A phenylalanine on a loop, with a tryptophan and several acidic residues nearby, marks the binding site on this DUF1033 domain-containing protein from Bacillales. The binder is a 92-residue minibinder. Every structure and every verdict on binding here comes from computation, with nothing measured.

Target sequence: MYTIIYMKADYEPWWKFEGWEAFIQTNETFETEEQFESALQTKLQHFRLTYDNEETKEGGFWAFWSEDESVFCEACDDDVQIYHGIIALKSEK

Starting binder: VPRPKPHAGRYSMDDLSPAAKRILLDFYRRLRKLAAQYRKGEFRDYDDFLAAMERELAASAAAIRALLAGDPELGDYGVDRAWDIFDSVLAR

Computed backbone of the complex, before any changes:
């Protein structure tokens, strides 16, 4: 089974801090690697057209953002960047 | 705070307990607060800011070590995650 997760949070997707699952916006599953890879490339293309900034990390993580999209973080006492995170997972279940 | 060298690829954030992940989240947010205070001119100089950052790292590393005392290699991984957070916040 193959999975693409889109999450929206005030941190990059690769940190996966406690409670990160609450920020998942979509969770899409695919039966074949071909369907998964096609969907992943399509989603990445759309995000690249939408956001000016991108960072990647090994293990299937992408972070996209616009510098003017932020939210106040009380614990940080500051406005923090909103990240649109993509996580690509290959699982046998 | 010494930086451990966990085996590459052996662990991921999913291997950490919710409590360990909470320590890392709280650490991340405290460091972001310190960085914000530094940008607002609330530290005497960069060395004072860095000392505050290092104190938070030491405290979080100690908490991770205490929590994961029964699994030192996983503890190493957790402390290495704290160092990645530290480096990430300083790079900004």
């Amino acid at each position: 089974m193959y999975t693409i997760i889109y999450m929206k949070a005030d941190y990059e997707p690769w940190w996966k801090f406690e409670g990160w699952e609450a920020f998942i916006q979509t969770n899409e599953t695919f039966e074949t690697e071909e369907q998964f890879e096609s969907a992943l490339q399509t989603k990445l293309q759309h995000f690249r057209l939408t956001y000016d900034n991108e960072e990647t990390k090994e293990g299937g993580f992408w972070a996209f953002w616009s510098e003017d999209e932020s939210v106040f973080c009380e614990a940080c006492d500051d406005d923090v960047q909103i990240y649109h995170g993509i996580i690509a997972l290959k699982s046998e279940k | 705070v010494p930086r451990p060298k966990p085996h590459a690829g052996r662990y991921s954030m999913d291997d950490l307990s919710p409590a360990a992940k909470r320590i890392l989240l709280d650490f991340y947010r405290r460091l972001r607060k310190l960085a914000a205070q530094y940008r607002k001119g609330e530290f005497r100089d960069y060395d004072d800011f860095l000392a505050a950052m290092e104190r938070e790292l030491a405290a979080s590393a100690a908490a991770i070590r205490a929590l994961l005392a029964g699994d030192p290699e996983l503890g190493d991984y957790g402390v290495d995650r704290a160092w990645d957070i530290f480096d990430s916040v300083l790079a900004r």

The binder's first helix runs past the target's Phe17 and reaches its Cys76, Asp77 and Asp78, while the third helix meets the target's Trp15. Each variant is built on and compared with the reference, the best design so far. Edited residues always belong to the binder.

## Variant 1: Lys21→Arg

Lys21, in the first helix, lies against the target's Phe17 and Glu18. Arginine here is expected to help, and the edit enters the reference. Arg21 touches the same pair, so these contacts do not explain the gain, though its broad, positive tip may suit an aromatic ring beside an acid.

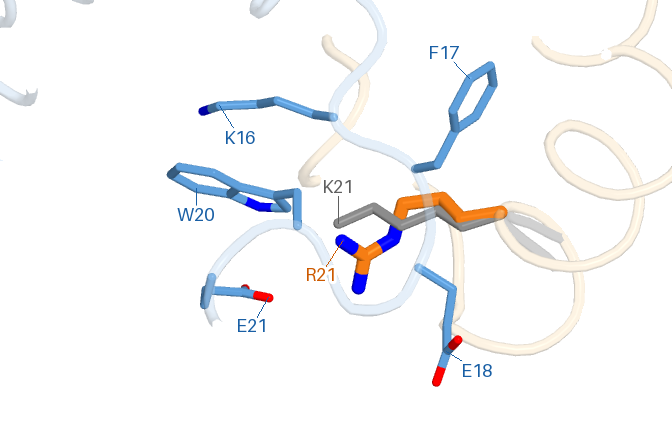
Lys21→Arg, with the old side chain gray, the new one orange, and target residues including Lys16, Phe17 and Glu18 blue. Throughout, dashed lines are the polar contacts of just the one model drawn; a bond that most other predictions lack is treated as absent in the text.

## Variant 2: Arg81→Gln and Phe86→Arg

Neither of these third-helix residues has a steady target contact. Together the edits are computed to be favorable, and both are carried forward. Gln81 only grazes the target's Trp15 and Arg86 makes no lasting contact, leaving the cause unclear.

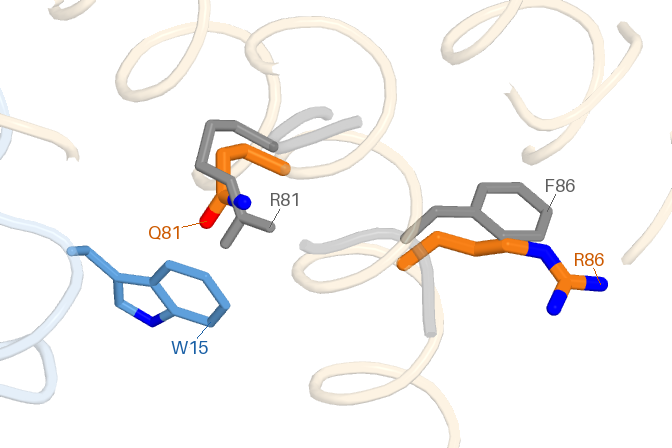
Arg81→Gln and Phe86→Arg, with the target's Trp15.

## Variant 3: Arg44→Ala

Arg44 sits in a loop with no stable hold on the target. Trimming it is predicted to be harmless but no better, so the reference stands. Ala44 also stays off the interface, which probably explains the indifference.

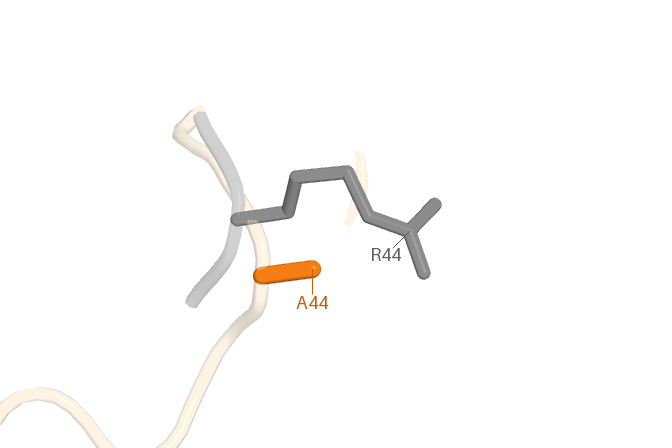
Arg44→Ala, with no target residue near enough to draw.

## Variant 4: Leu25→Phe and Arg92→Lys

Leu25, in the first helix, rests on the target's Phe17. The terminal Arg92 forms salt bridges with the target's Glu12 and Glu55 and a hydrogen bond to its Tyr83. The predicted effect is negative, and neither edit is kept.

Phe25 adds contact with the target's Tyr11, and the binder's Tyr28 gains a hydrogen bond to the target backbone at Asp10. Lys92 retains only the Glu12 bridge. Either the added bulk or the lost polar contacts could be responsible, and this variant cannot separate them.

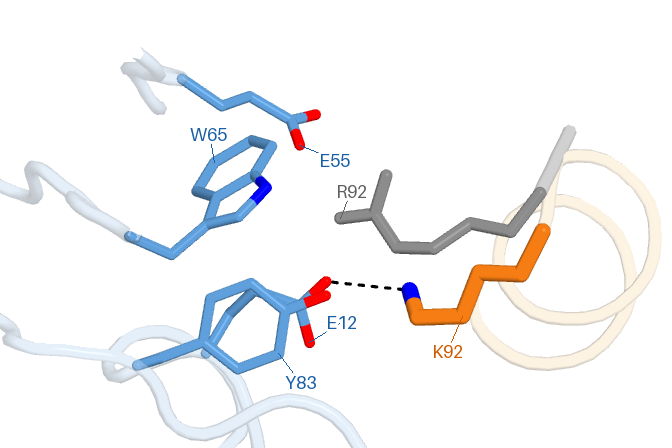
Arg92→Lys, with the target's Glu12, Glu55 and Tyr83.

## Variant 5: Arg21→Tyr

In the current reference, Arg21 touches the target's Phe17 and Glu18 and also hydrogen-bonds to the backbone of its Lys16. Tyrosine is expected to hurt badly and is dropped. The ring contacts all three residues but loses the hydrogen bond and the positive charge, suggesting that packing alone is insufficient here.

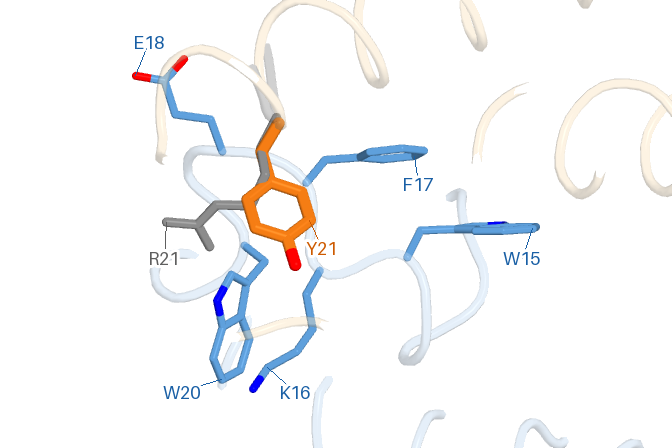
Arg21→Tyr beside the target's Lys16, Phe17 and Glu18.

## Variant 6: Arg21→Ile and Ser88→Ala

Arg21 holds the target loop from Lys16 to Glu18, while Ser88, in the third helix, just brushes the target's Glu12 and Trp15. The pair is computed to be strongly unfavorable and is discarded.

Ile21 still meets Phe17 and Glu18 but lacks the backbone bond, and Ala88 skims Trp15. The binder's Met13, Arg22 and Leu24 also lose packing against that loop. Given the tyrosine result, removing arginine is the likelier cause, although neither edit is isolated.

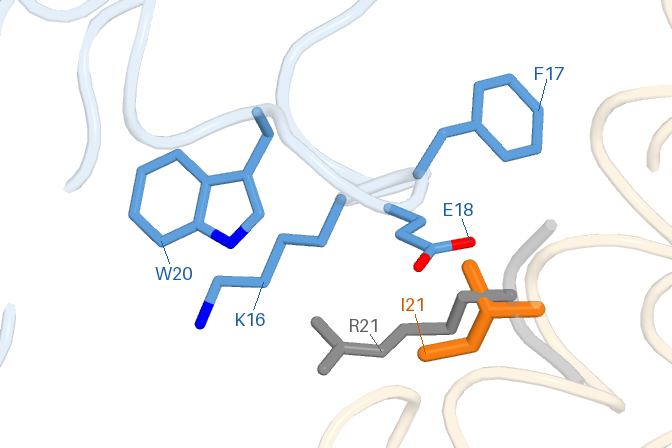
Arg21→Ile beside the target's Lys16, Phe17 and Glu18.

## Variant 7: Leu25→His

Leu25 has the target's Phe17 as its partner. Histidine is computed to be neutral, and leucine stays. His25 keeps that contact and reaches the target's Tyr11. Elsewhere, the binder's Arg92 settles against the target's Tyr83, while its Met13 loses the target's Lys16. These changes may offset one another.

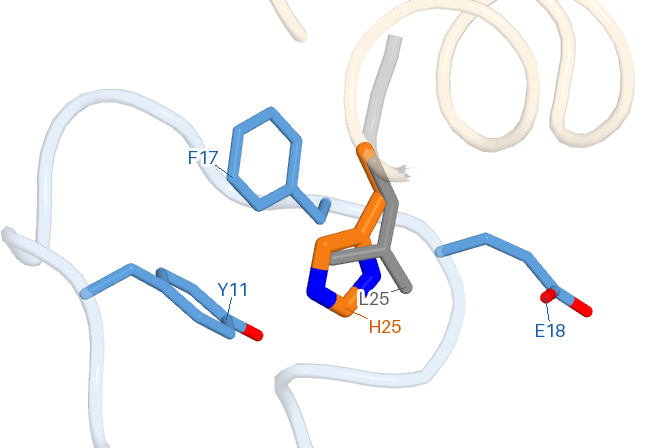
Leu25→His, with the target's Tyr11, Phe17 and Glu18.

## Variant 8: Arg22→His

Arg22, in the first helix, lies along the target's Glu18 and forms a salt bridge with it. The edit is predicted to be harmful and is set aside. His22 still touches Glu18 and hydrogen-bonds to it, but a mostly uncharged ring is probably a poor substitute for the charge pair.

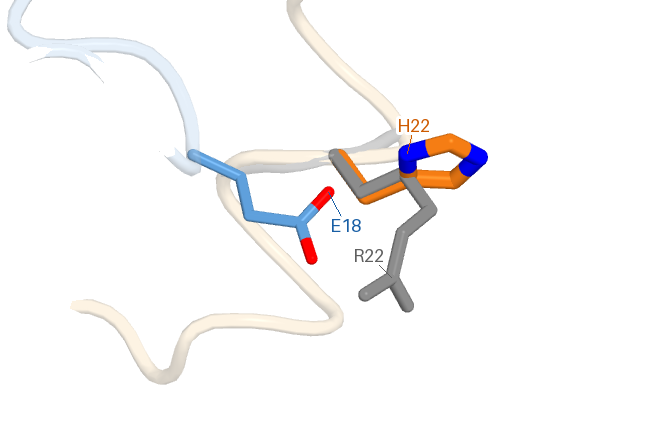
Arg22→His next to the target's Glu18.

## Variant 9: Lys33→Arg

Farther along the first helix, Lys33 leans on the target's Cys76 and Asp77. Arginine is expected neither to help nor to hurt, so the reference is unchanged. Arg33 keeps both contacts and adds hydrogen bonds to the target backbone at Glu74 and Ala75. These may do little more than replace bonds to water.

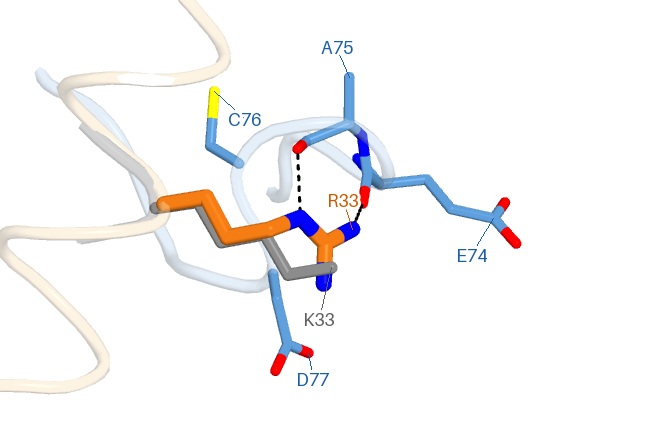
Lys33→Arg, with the target's Glu74, Ala75, Cys76 and Asp77.

## Variant 10: Asp84→Val

Asp84, in the third helix, sits against the target's Trp15. Valine has a negative predicted effect and is not kept. It still touches Trp15, but the binder's Met13 loses contact with the target's Lys16. Valine's branching near the backbone suits helices poorly and may disturb the local fit.

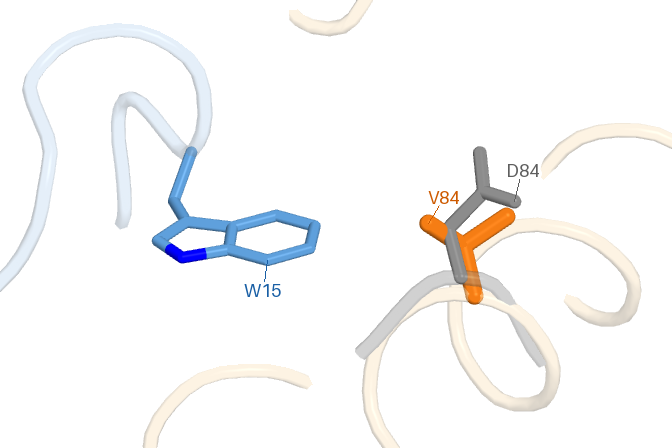
Asp84→Val against the target's Trp15.

## Variant 11: Ala69→Glu

Ala69 is a loop residue with no persistent target contact. The edit is predicted to be harmless, without earning a place in the reference. Glu69 finds no partner either. The binder's Lys40 loses its hydrogen bond to the target backbone at Asp77, apparently at little cost.

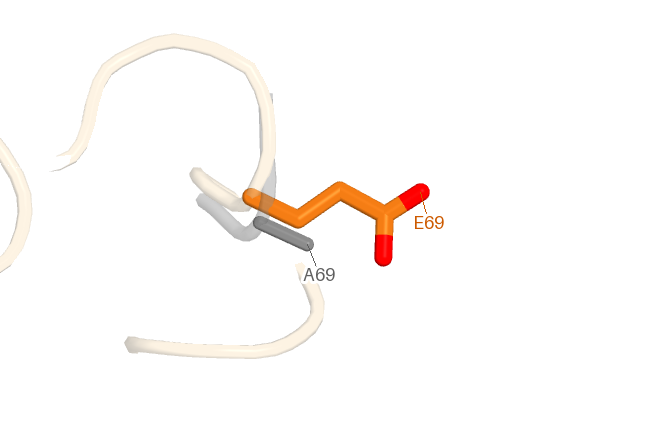
Ala69→Glu, with no target residue within drawing range.

## Variant 12: Arg92→His

Arg92 links the binder's tail to the target's Glu12, Glu55 and Tyr83. The predicted effect of histidine is negligible, and arginine remains. His92 makes only glancing contact with Glu12 and Tyr83, so the lost salt bridges and hydrogen bond seem to contribute little, perhaps because a chain end is mobile.

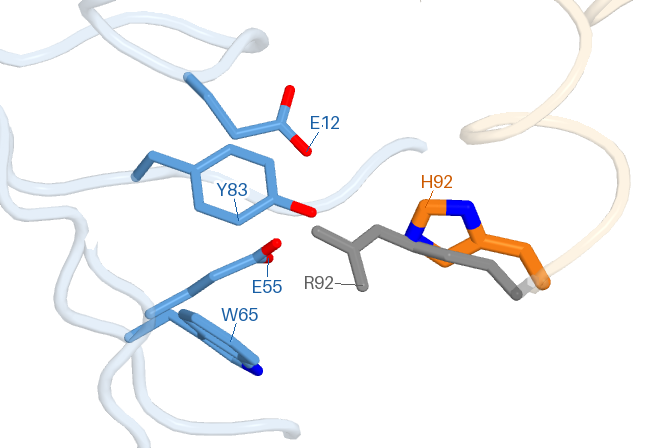
Arg92→His, with the target's Glu12, Glu55 and Tyr83.

## Variant 13: Leu25→Phe

Leu25, which contacts the target's Phe17, now becomes phenylalanine with no accompanying edit. This is computed to be unfavorable, and leucine is retained. Phe25 touches the target's Tyr11 and Phe17, as the tolerated histidine does, so its larger ring may crowd the site. This edit could by itself account for the decline in variant 4.

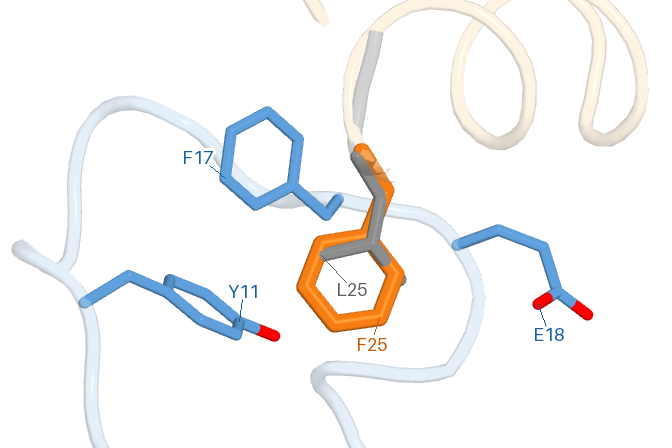
Leu25→Phe, with the target's Tyr11, Phe17 and Glu18.

## Variant 14: Met13→Tyr and Arg29→Phe

Met13, in the loop before the first helix, covers the target's Trp15 and Lys16. Arg29, within that helix, lies across the target's Cys73, Ala75 and Cys76. The combination is predicted to be very harmful and is rejected.

Tyr13 adds the target's Phe17 to its contacts, while Phe29 trades Ala75 for the target's Asp10 and Tyr11. The binder's Tyr28 gains Trp15, but its Arg21 loses both the backbone bond and Phe17, and its Lys33 loses the target's Asp77. The new rings may displace useful neighbors, though neither can be blamed alone.

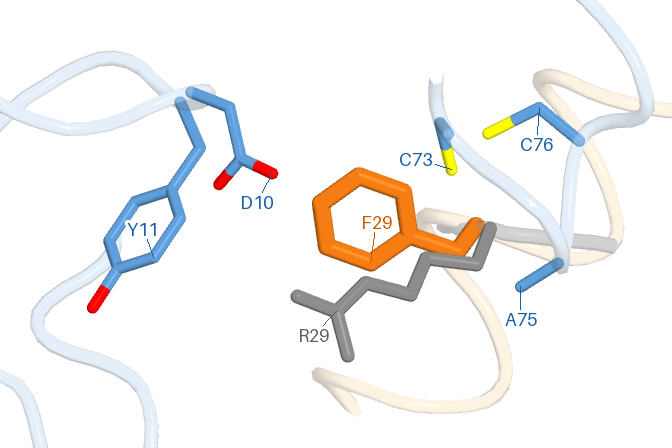
Arg29→Phe among the target's Asp10, Tyr11, Cys73, Ala75 and Cys76.

## Variant 15: Arg32→Leu

Arg32, in the first helix, rests on the target's Cys76 and Val80 without forming a salt bridge. Leucine is predicted to be helpful and joins the reference. It touches the same nonpolar pair, which probably suits a hydrophobic side chain better than an unpaired charge. The gain comes despite the binder's Arg92 losing its hydrogen bond to the target's Tyr83.

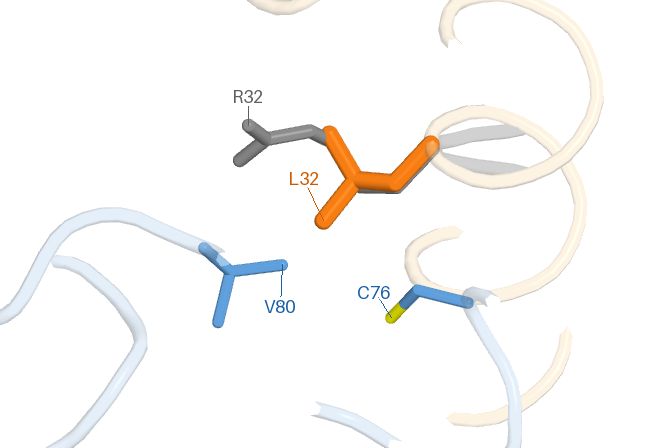
Arg32→Leu against the target's Cys76 and Val80.

## Variant 16: Leu24→Val

Leu24 is another first-helix residue bordering the target's Phe17. Shortening it is expected to hurt, so leucine stays. Val24 still reaches the ring, but may fit it less snugly or support the helix less well.

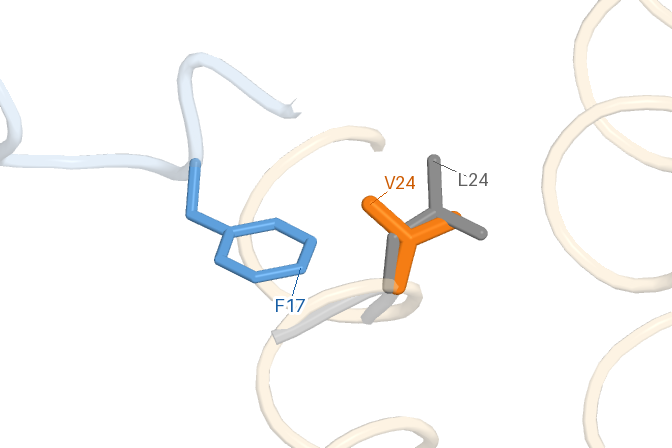
Leu24→Val beside the target's Phe17.

## Variant 17: Gln81→Arg

Gln81 makes faint contact with the target's Trp15. Restoring the starting arginine is computed to make little difference, and glutamine is kept. Arg81 touches Trp15 just as lightly. This points to Phe86→Arg as the useful edit in variant 2, for reasons the contacts do not reveal.

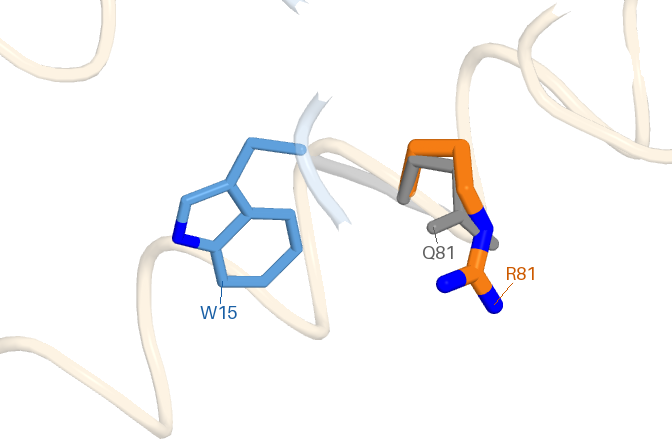
Gln81→Arg near the target's Trp15.

## The final design and what the target wants

The best design carries Lys21→Arg, Arg32→Leu, Arg81→Gln and Phe86→Arg. It is predicted to be far better than the start, and its interface is modelled with confidence.

Final binder: VPRPKPHAGRYSMDDLSPAARRILLDFYRRLLKLAAQYRKGEFRDYDDFLAAMERELAASAAAIRALLAGDPELGDYGVDQAWDIRDSVLAR

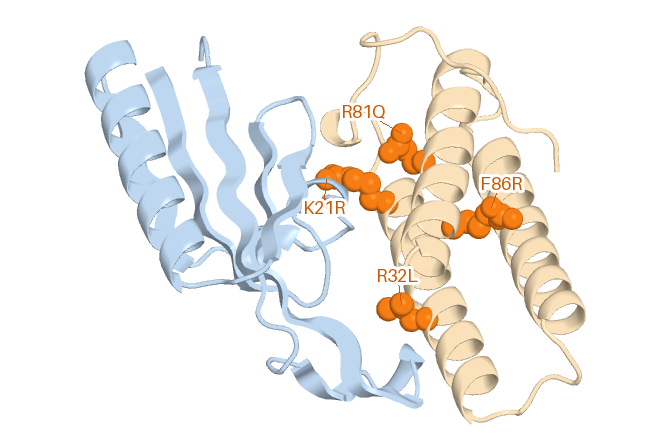
The final complex, with the target pale blue, the binder pale orange and side chains that differ from the start as orange spheres.

The predictions favor a binder that surrounds the target's Phe17 with well-fitted hydrophobic side chains and places positive charge beside its Glu18. That means leucine at binder positions 24 and 25, with histidine tolerated at 25, an arginine at 21 that can bond to the target backbone, and an arginine at 22 for the salt bridge. Over the target's Cys76 and Val80, they prefer leucine to arginine at position 32.

In the best model, the binder's Met13, Asp84 and Ile85 cover the target's Trp15, while its Arg39 and Lys40 pair with the target's Asp78 and Asp77, although no variant tests those salt bridges. The binder's Arg86 appears worth keeping, and positions 33, 44, 69, 81 and 92 each tolerate the single edit tried.

The predictions disfavor tyrosine at binder position 21, histidine at 22, valine at 24 or 84, phenylalanine at 25, and aromatic rings at 13 and 29 together. Isoleucine at 21 is also suspect. Across these variants, a side chain's size and charge appear to matter more than how many target residues it reaches.